Client: The target is ClpS, the adapter protein of the ATP-dependent Clp protease, from Gammaproteobacteria. Its sequence is: MTFRQNDNFSTKLSSEDTDSSKPDAHHEDGLVVQEAMPELKEPPMYQVVLLNDDFTPMEFVVEVLLKFFSKDKVQATQIMLQVHHEGKGICGKYTCEIAETKVNQVNEYSRENSHPLMTIMEKSE

The starting design, a 66-residue minibinder, is: NPSEYPLSEEQWDELVRIVREDLIEIVGEKLGAEAAREVEEELEELGAEEFVERAEELLDELAEIQ

Here is the predicted structure of the unmutated complex.
Amino acid sequence: MTFRQNDNFSTKLSSEDTDSSKPDAHHEDGLVVQEAMPELKEPPMYQVVLLNDDFTPMEFVVEVLLKFFSKDKVQATQIMLQVHHEGKGICGKYTCEIAETKVNQVNEYSRENSHPLMTIMEKSE
Amino acid sequence: NPSEYPLSEEQWDELVRIVREDLIEIVGEKLGAEAAREVEEELEELGAEEFVERAEELLDELAEIQ
Repeated sequence: MTFRQNDNFSTKLSSEDTDSSKPDAHHEDGLVVQEAMPELKEPPMYQVVLLNDDFTPMEFVVEVLLKFFSKDKVQATQIMLQVHHEGKGICGKYTCEIAETKVNQVNEYSRENSHPLMTIMEKSE
Repeated sequence: NPSEYPLSEEQWDELVRIVREDLIEIVGEKLGAEAAREVEEELEELGAEEFVERAEELLDELAEIQ
């Protein structure tokens, strides 16, 4: 038996059948059911924010958005308007390491071009 | 609304020029040269406040074109 210690081989069938469940879902084996996917949690996320200033040319702001934040021209122009309307504009949302890299790249690129443009990162969770 | 933007008169002139250039380029790329010319003519007739409102509407519409 199967389950039976003795007739186990032949009668294992009943337990196979159902298993309760599980059919087919391959059982038993315990290994069979790893179907529940754990709920994934996002890592902490950060927004990169462009700050308005009175000296950086608006064309440069658009260029930065195209070059570093994967914006198309429509999006870049909209964000440039937001920067002037609200004093700041959201450039994108990234994990911490990527946001930090983008802030450093943009601020360095701005200084290389003699502009005071600043970006910062803020936790957005 | 231009009166809510914290810009000097010279900065307003720069903003209008850059946004107009961007809009004409985008419309030309997405909708063709005749549409770009029509948009250019429409925008030329607007005062600054009306220009910004219309530009924002156009950008929202263009953002929806795939």

Where does it sit?

Consultant: On a mostly helical site, where the target's nonpolar Met58, Val74, Met80 and Leu81 lie among polar residues such as Glu59, Lys73, Thr77, Gln78 and His84. The binder faces it with its first and third helices and its opening loop. Every structure and effect on binding here is computed, not measured.

Client: Each step modifies the best design so far. What does methionine in place of the binder's Ile26 do?

Consultant: It is far inferior to the start by the score. Both side chains, in the first helix, rest against the target's Lys73 and Val74, so the contacts do not explain the drop. Branched isoleucine may fit more snugly than flexible methionine.

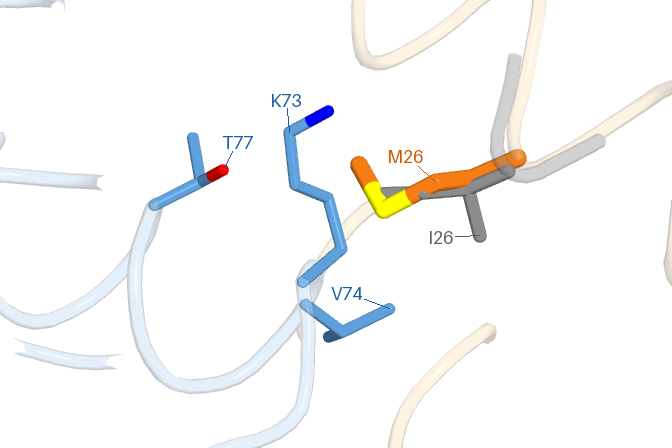
Methionine in place of Ile26 near the target's Lys73, Val74 and Thr77, with the old side chain gray, the new one orange and target residues blue. Each close-up shows one of several predicted models, with close polar atoms joined by dashes; the text follows the consensus of the predictions, so the two can differ.

Client: What about asparagine in place of Asp22, in the same helix?

Consultant: That is superior by the score and becomes the best design so far. Aspartate touches the target's Lys73 and Thr77, forming a salt bridge with the former and a hydrogen bond with the latter. Asparagine gives up the salt bridge but keeps the Lys73 contact and the hydrogen bond. A neutral amide may be easier to shield from water here.

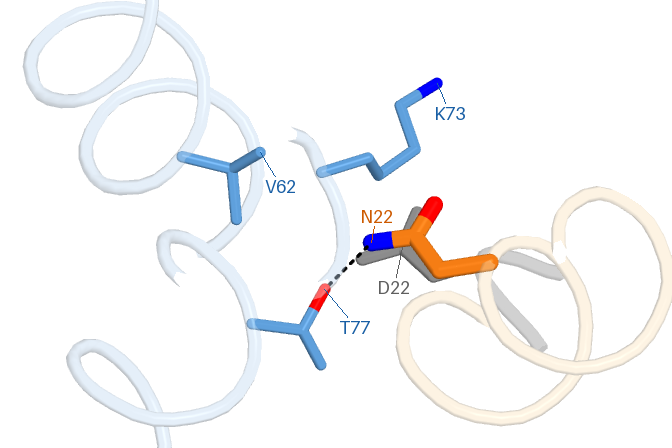
Asparagine in place of Asp22, with the target's Val62, Lys73 and Thr77.

Client: And proline in place of Glu4, in the opening loop?

Consultant: The score is essentially level, so Glu4 stays. Neither residue keeps steady contact with the target, which probably explains the indifference, although the binder's Ile18 newly reaches the target's Met80.

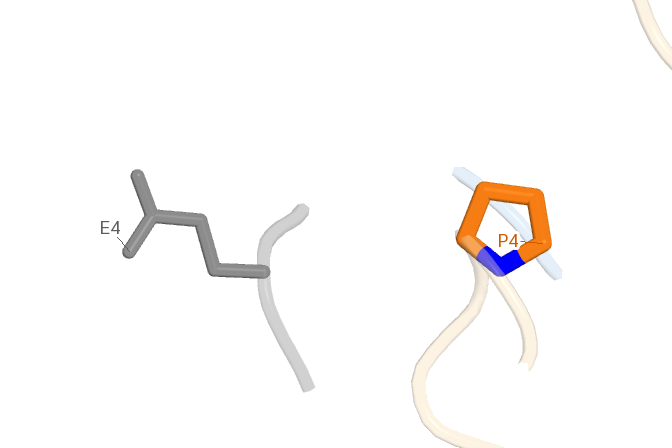
Proline in place of Glu4, with the old binder laid onto the new pose and no target residue close enough to draw.

Client: How does tryptophan in place of Val19 fare?

Consultant: It is far inferior by the score. Valine, in the first helix, lies against the target's Leu81. With tryptophan the binder cannot be placed reliably, so its contacts are uncertain, but the large rings plausibly overfill this space.

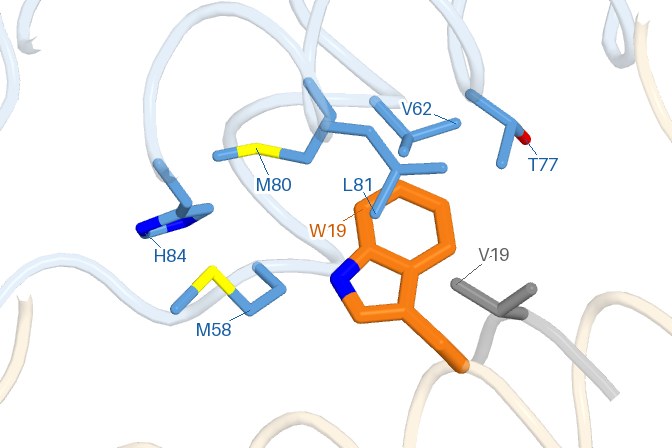
Tryptophan in place of Val19, with the target's Met58, Val62, Thr77, Met80, Leu81 and His84.

Client: A helical turn earlier, what about lysine in place of Leu15?

Consultant: By the score, that design is greatly inferior. Leucine spans the target's Met58 and Leu81, while lysine retains only Met58. The binder's Ile18 gains contact with Met58, but its Glu14 loses a hydrogen bond to that residue's backbone. A charge seems ill suited to this greasy patch.

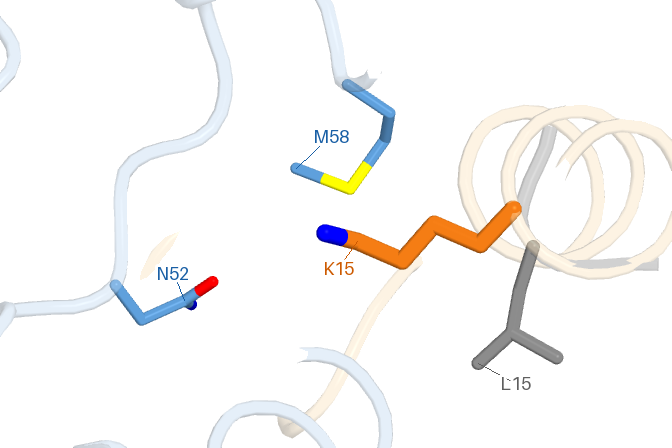
Lysine in place of Leu15, with the target's Asn52 and Met58 and the old binder laid onto the new pose.

Client: Suppose we have glutamine in place of Asn22.

Consultant: The result is inferior by the score, and asparagine stays. Glutamine only grazes the target's Lys73 and Thr77, losing the hydrogen bond to Thr77. Elsewhere, the binder's Leu15 reaches the target's Met80 and its Glu29 forms a salt bridge with Lys73. Still, the extra carbon probably carries the amide out of position.

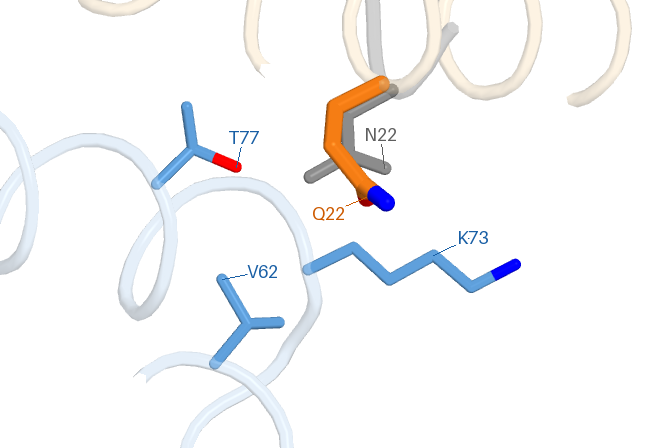
Glutamine in place of Asn22, with the target's Val62, Lys73 and Thr77.

Client: What about methionine in place of Leu7 together with arginine in place of Glu56?

Consultant: The pair is inferior by the score. In the opening loop, methionine presses on the target's His84, which leucine only brushes. In the third helix, glutamate skims the target's Leu81, whereas arginine lies against His85 and forms a salt bridge with Glu86. The binder's Leu15 and Leu62 also gain the target's Met80 and Val74, respectively. These gains leave the decline unexplained, and neither substitution can be singled out.

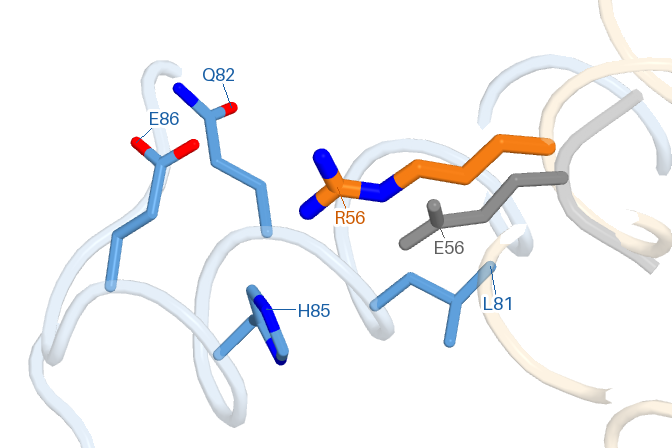
Arginine in place of Glu56, with the target's Leu81, Gln82, His85 and Glu86.

Client: And isoleucine in place of Leu15?

Consultant: It is inferior by the score, by a wide margin. Isoleucine keeps the target's Met58 but trades Leu81 for His84, while the binder's Ile18 picks up Met58. Lysine loses Leu81 too, suggesting that this position needs leucine's particular reach as well as nonpolar character.

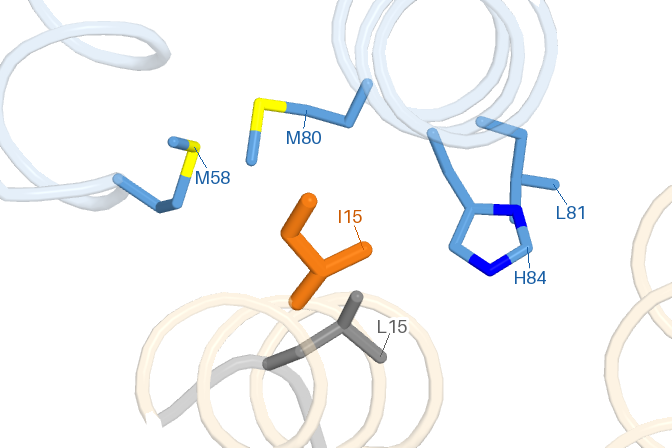
Isoleucine in place of Leu15, with the target's Met58, Met80, Leu81 and His84.

Client: What does phenylalanine in place of Leu7 do?

Consultant: The score marks it far inferior. The ring makes fuller contact with the target's His84 than leucine does, and the binder's Leu15 gains the target's Met80. No lost contact accounts for the fall, but as with methionine, pressing closer to His84 brings no evident reward.

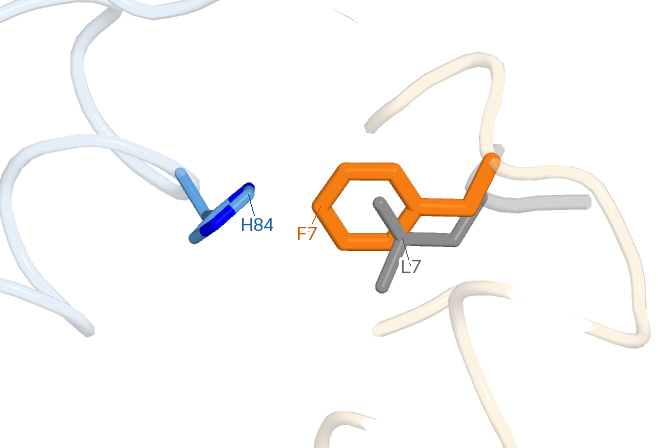
Phenylalanine in place of Leu7, with the target's His84.

Client: How about tryptophan in place of Glu14, in the first helix?

Consultant: That is much inferior by the score. Glutamate nestles against the target's Met58 and hydrogen-bonds to its backbone. Tryptophan gives up both, touching and hydrogen-bonding to the target's Glu59 instead. A slender acid may suit the exposed backbone better than a bulky ring.

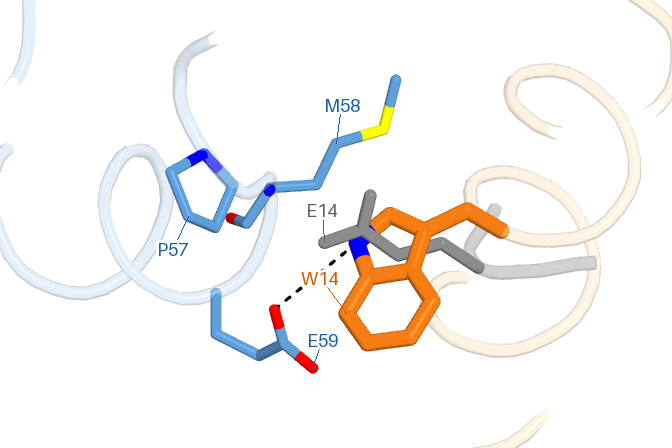
Tryptophan in place of Glu14, with the target's Pro57, Met58 and Glu59.

Client: In the third helix, what about valine in place of Ala63?

Consultant: By the score, it is inferior. Both residues only skim the target's Val74 and Gln78, so the contacts offer no explanation. Valine is generally less comfortable in a helix than alanine, which might contribute.

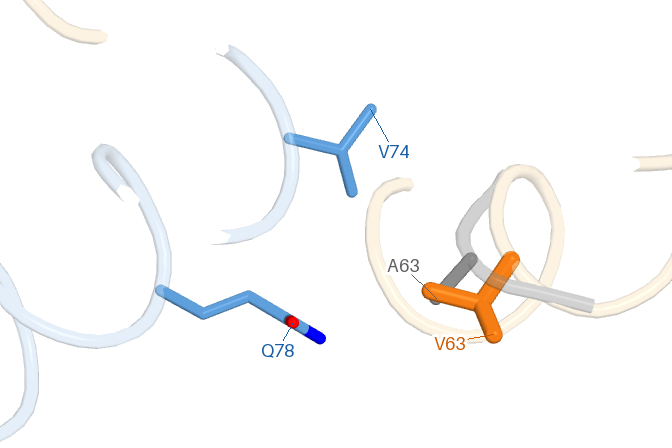
Valine in place of Ala63, with the target's Val74 and Gln78.

Client: And tyrosine in place of Glu14?

Consultant: Tyrosine is far inferior by the score. It preserves glutamate's contact and backbone hydrogen bond with the target's Met58 and adds a hydrogen bond to Glu59, while the binder's Ile18 gains the target's Met58 and Met80. The backbone bond alone therefore seems insufficient. Both aromatic residues add bulk and remove a negative charge, and either could matter.

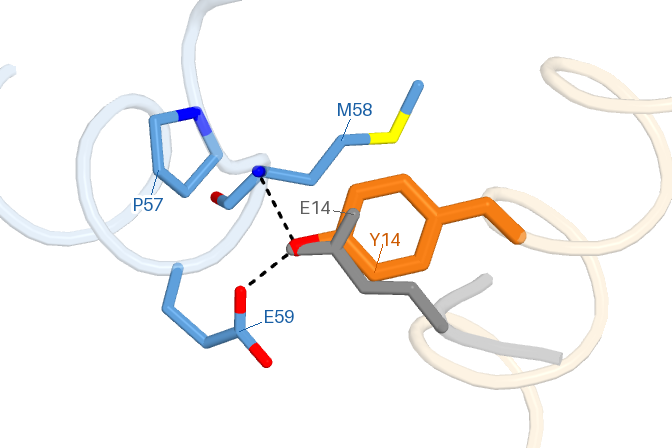
Tyrosine in place of Glu14, with the target's Pro57, Met58 and Glu59.

Client: What happens with threonine in place of Gln11?

Consultant: The design is inferior by the score. Glutamine, early in the first helix, lightly touches the target's Asp54 and Met58. Threonine grazes only Met58, though the binder's Ile18 gains the target's Met80. The longer polar side chain may be useful for reaching Asp54.

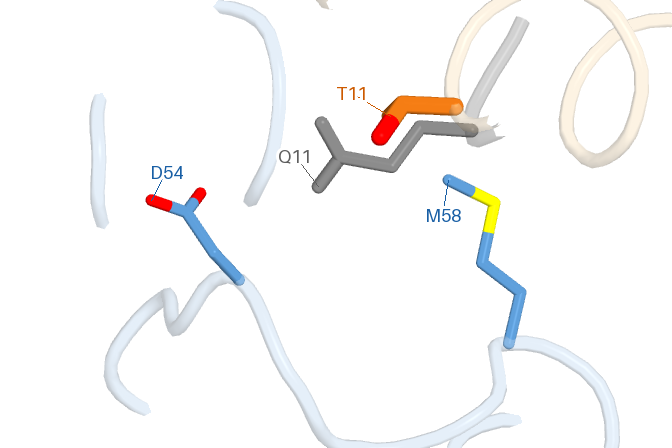
Threonine in place of Gln11, with the target's Asp54 and Met58.

Client: Further along that helix, tyrosine in place of Arg17?

Consultant: It is about equal by the score and is not carried forward. Arginine only brushes the target's Glu59 in this design, and tyrosine makes no lasting contact, so there is probably little to lose.

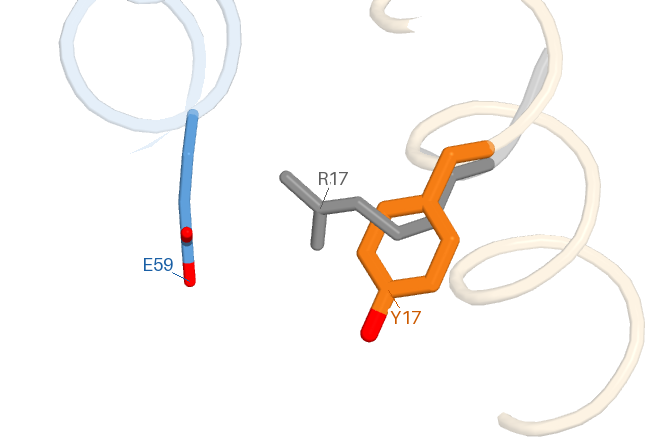
Tyrosine in place of Arg17, with the target's Glu59.

Client: What about lysine in place of its neighbor Ile18?

Consultant: That substitution is heavily inferior by the score. Isoleucine leans on the target's Glu59. Lysine, rather than pairing with that acid, lies against Met58 and Met80. The binder's Asn22 gains packing with the target's Thr77, but its Glu14 loses the backbone hydrogen bond to Met58. A charge among the methionines probably unsettles the fit.

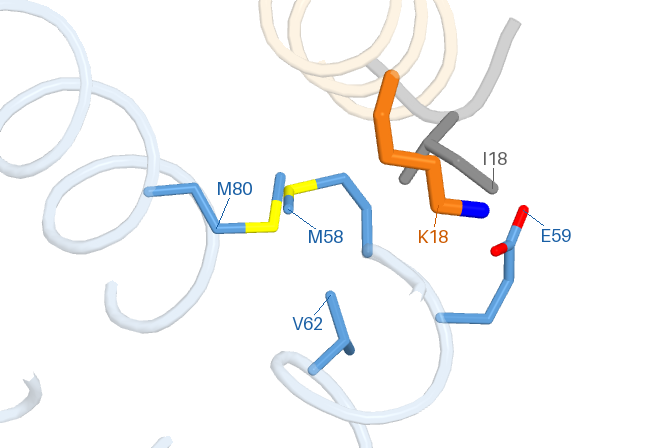
Lysine in place of Ile18, with the target's Met58, Glu59, Val62 and Met80.

Client: And valine in place of Ile18 along with leucine in place of Val19?

Consultant: Together they are superior by the score, and this becomes the best design so far. Position 18 still meets the target's Glu59 and position 19 its Leu81, while the binder's Leu15 gains the target's Met80. That gain also appears in inferior designs, so it is not explanation enough. Shrinking one nonpolar side chain while modestly enlarging the next may improve the fit, but neither can take the credit alone.

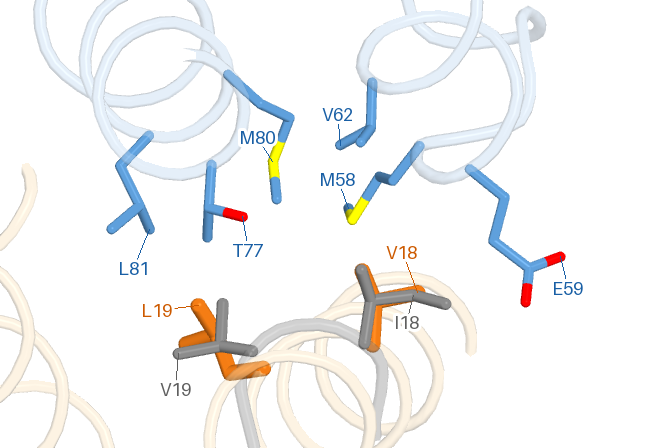
Valine in place of Ile18 and leucine in place of Val19, with the target's Met58, Glu59, Val62, Thr77, Met80 and Leu81.

Client: On that design, what does aspartate in place of Glu14 do?

Consultant: It comes out inferior by the score. Aspartate keeps the charge, the contact with the target's Met58 and the backbone hydrogen bond. The binder's Val18 gains the target's Met58 and Met80, and its Leu19 gains Met80. Nothing there explains the decline, but with the aromatic results it suggests that glutamate's length matters.

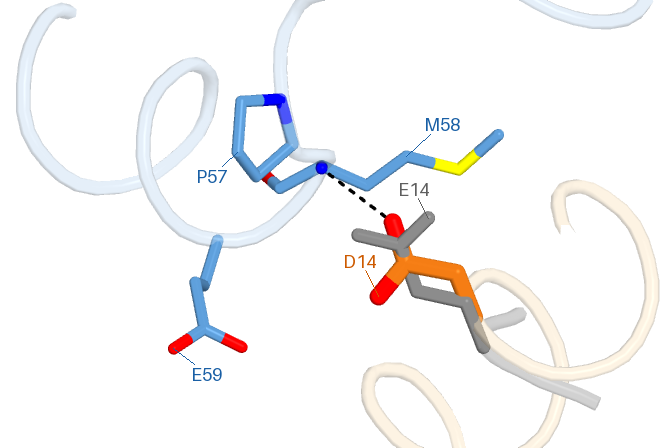
Aspartate in place of Glu14, with the target's Pro57, Met58 and Glu59.

Client: What about arginine in place of Glu56 with asparagine in place of Asp60?

Consultant: The score is practically unchanged, and neither is kept. In the third helix, arginine swaps glutamate's faint touch on the target's Leu81 for a hydrogen bond to His85. Asparagine maintains aspartate's hydrogen bond to the target's Gln78. Both positions may be tolerant, or their effects may cancel.

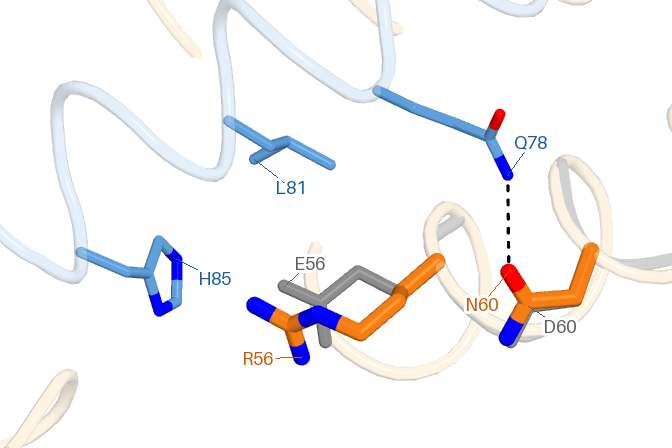
Arginine in place of Glu56 and asparagine in place of Asp60, with the target's Gln78, Leu81 and His85.

Client: Which design is best overall?

Consultant: The one with valine in place of Ile18, leucine in place of Val19 and asparagine in place of Asp22. It is far superior to the start by the score, and its interface is predicted with confidence. Its sequence is: NPSEYPLSEEQWDELVRVLRENLIEIVGEKLGAEAAREVEEELEELGAEEFVERAEELLDELAEIQ

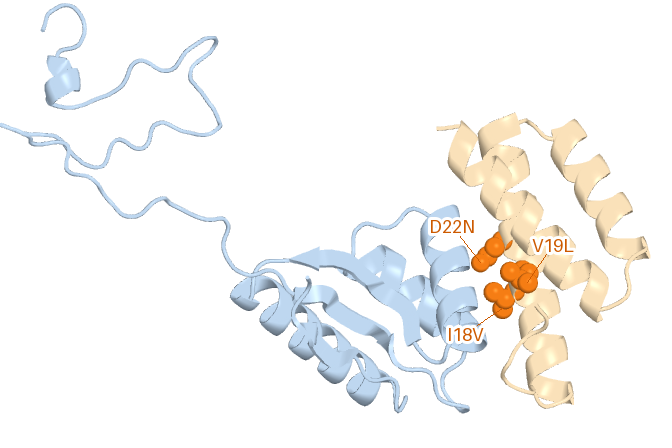
The whole final complex, with the target pale blue, the binder pale orange and the side chains that differ from the start as orange spheres.

Client: So what does this target want from a binder?

Consultant: The predictions favor closely fitted aliphatic side chains. The binder's Leu15 covers the target's Met58, Met80 and Leu81, while its Val18 and Leu19, favored as a pair, meet Glu59 and Leu81. Its Ile26 rests on the target's Lys73 and Val74, and its Leu59, unvaried here, on Val74, Thr77 and Gln78.

Around these, they favor polar side chains of suitable length: the binder's Glu14 for the target's Met58 backbone, a short neutral Asn22 for Thr77, and Gln11 for Asp54. The binder's Glu25 and Asp60 add links to the target's Lys73 and Gln78.

They disfavor lysine at binder positions 15 and 18, aromatic rings at 7, 14 and 19, and even conservative swaps at 14, 15, 26 and 63. Extra contacts alone are no sign of stronger predicted binding.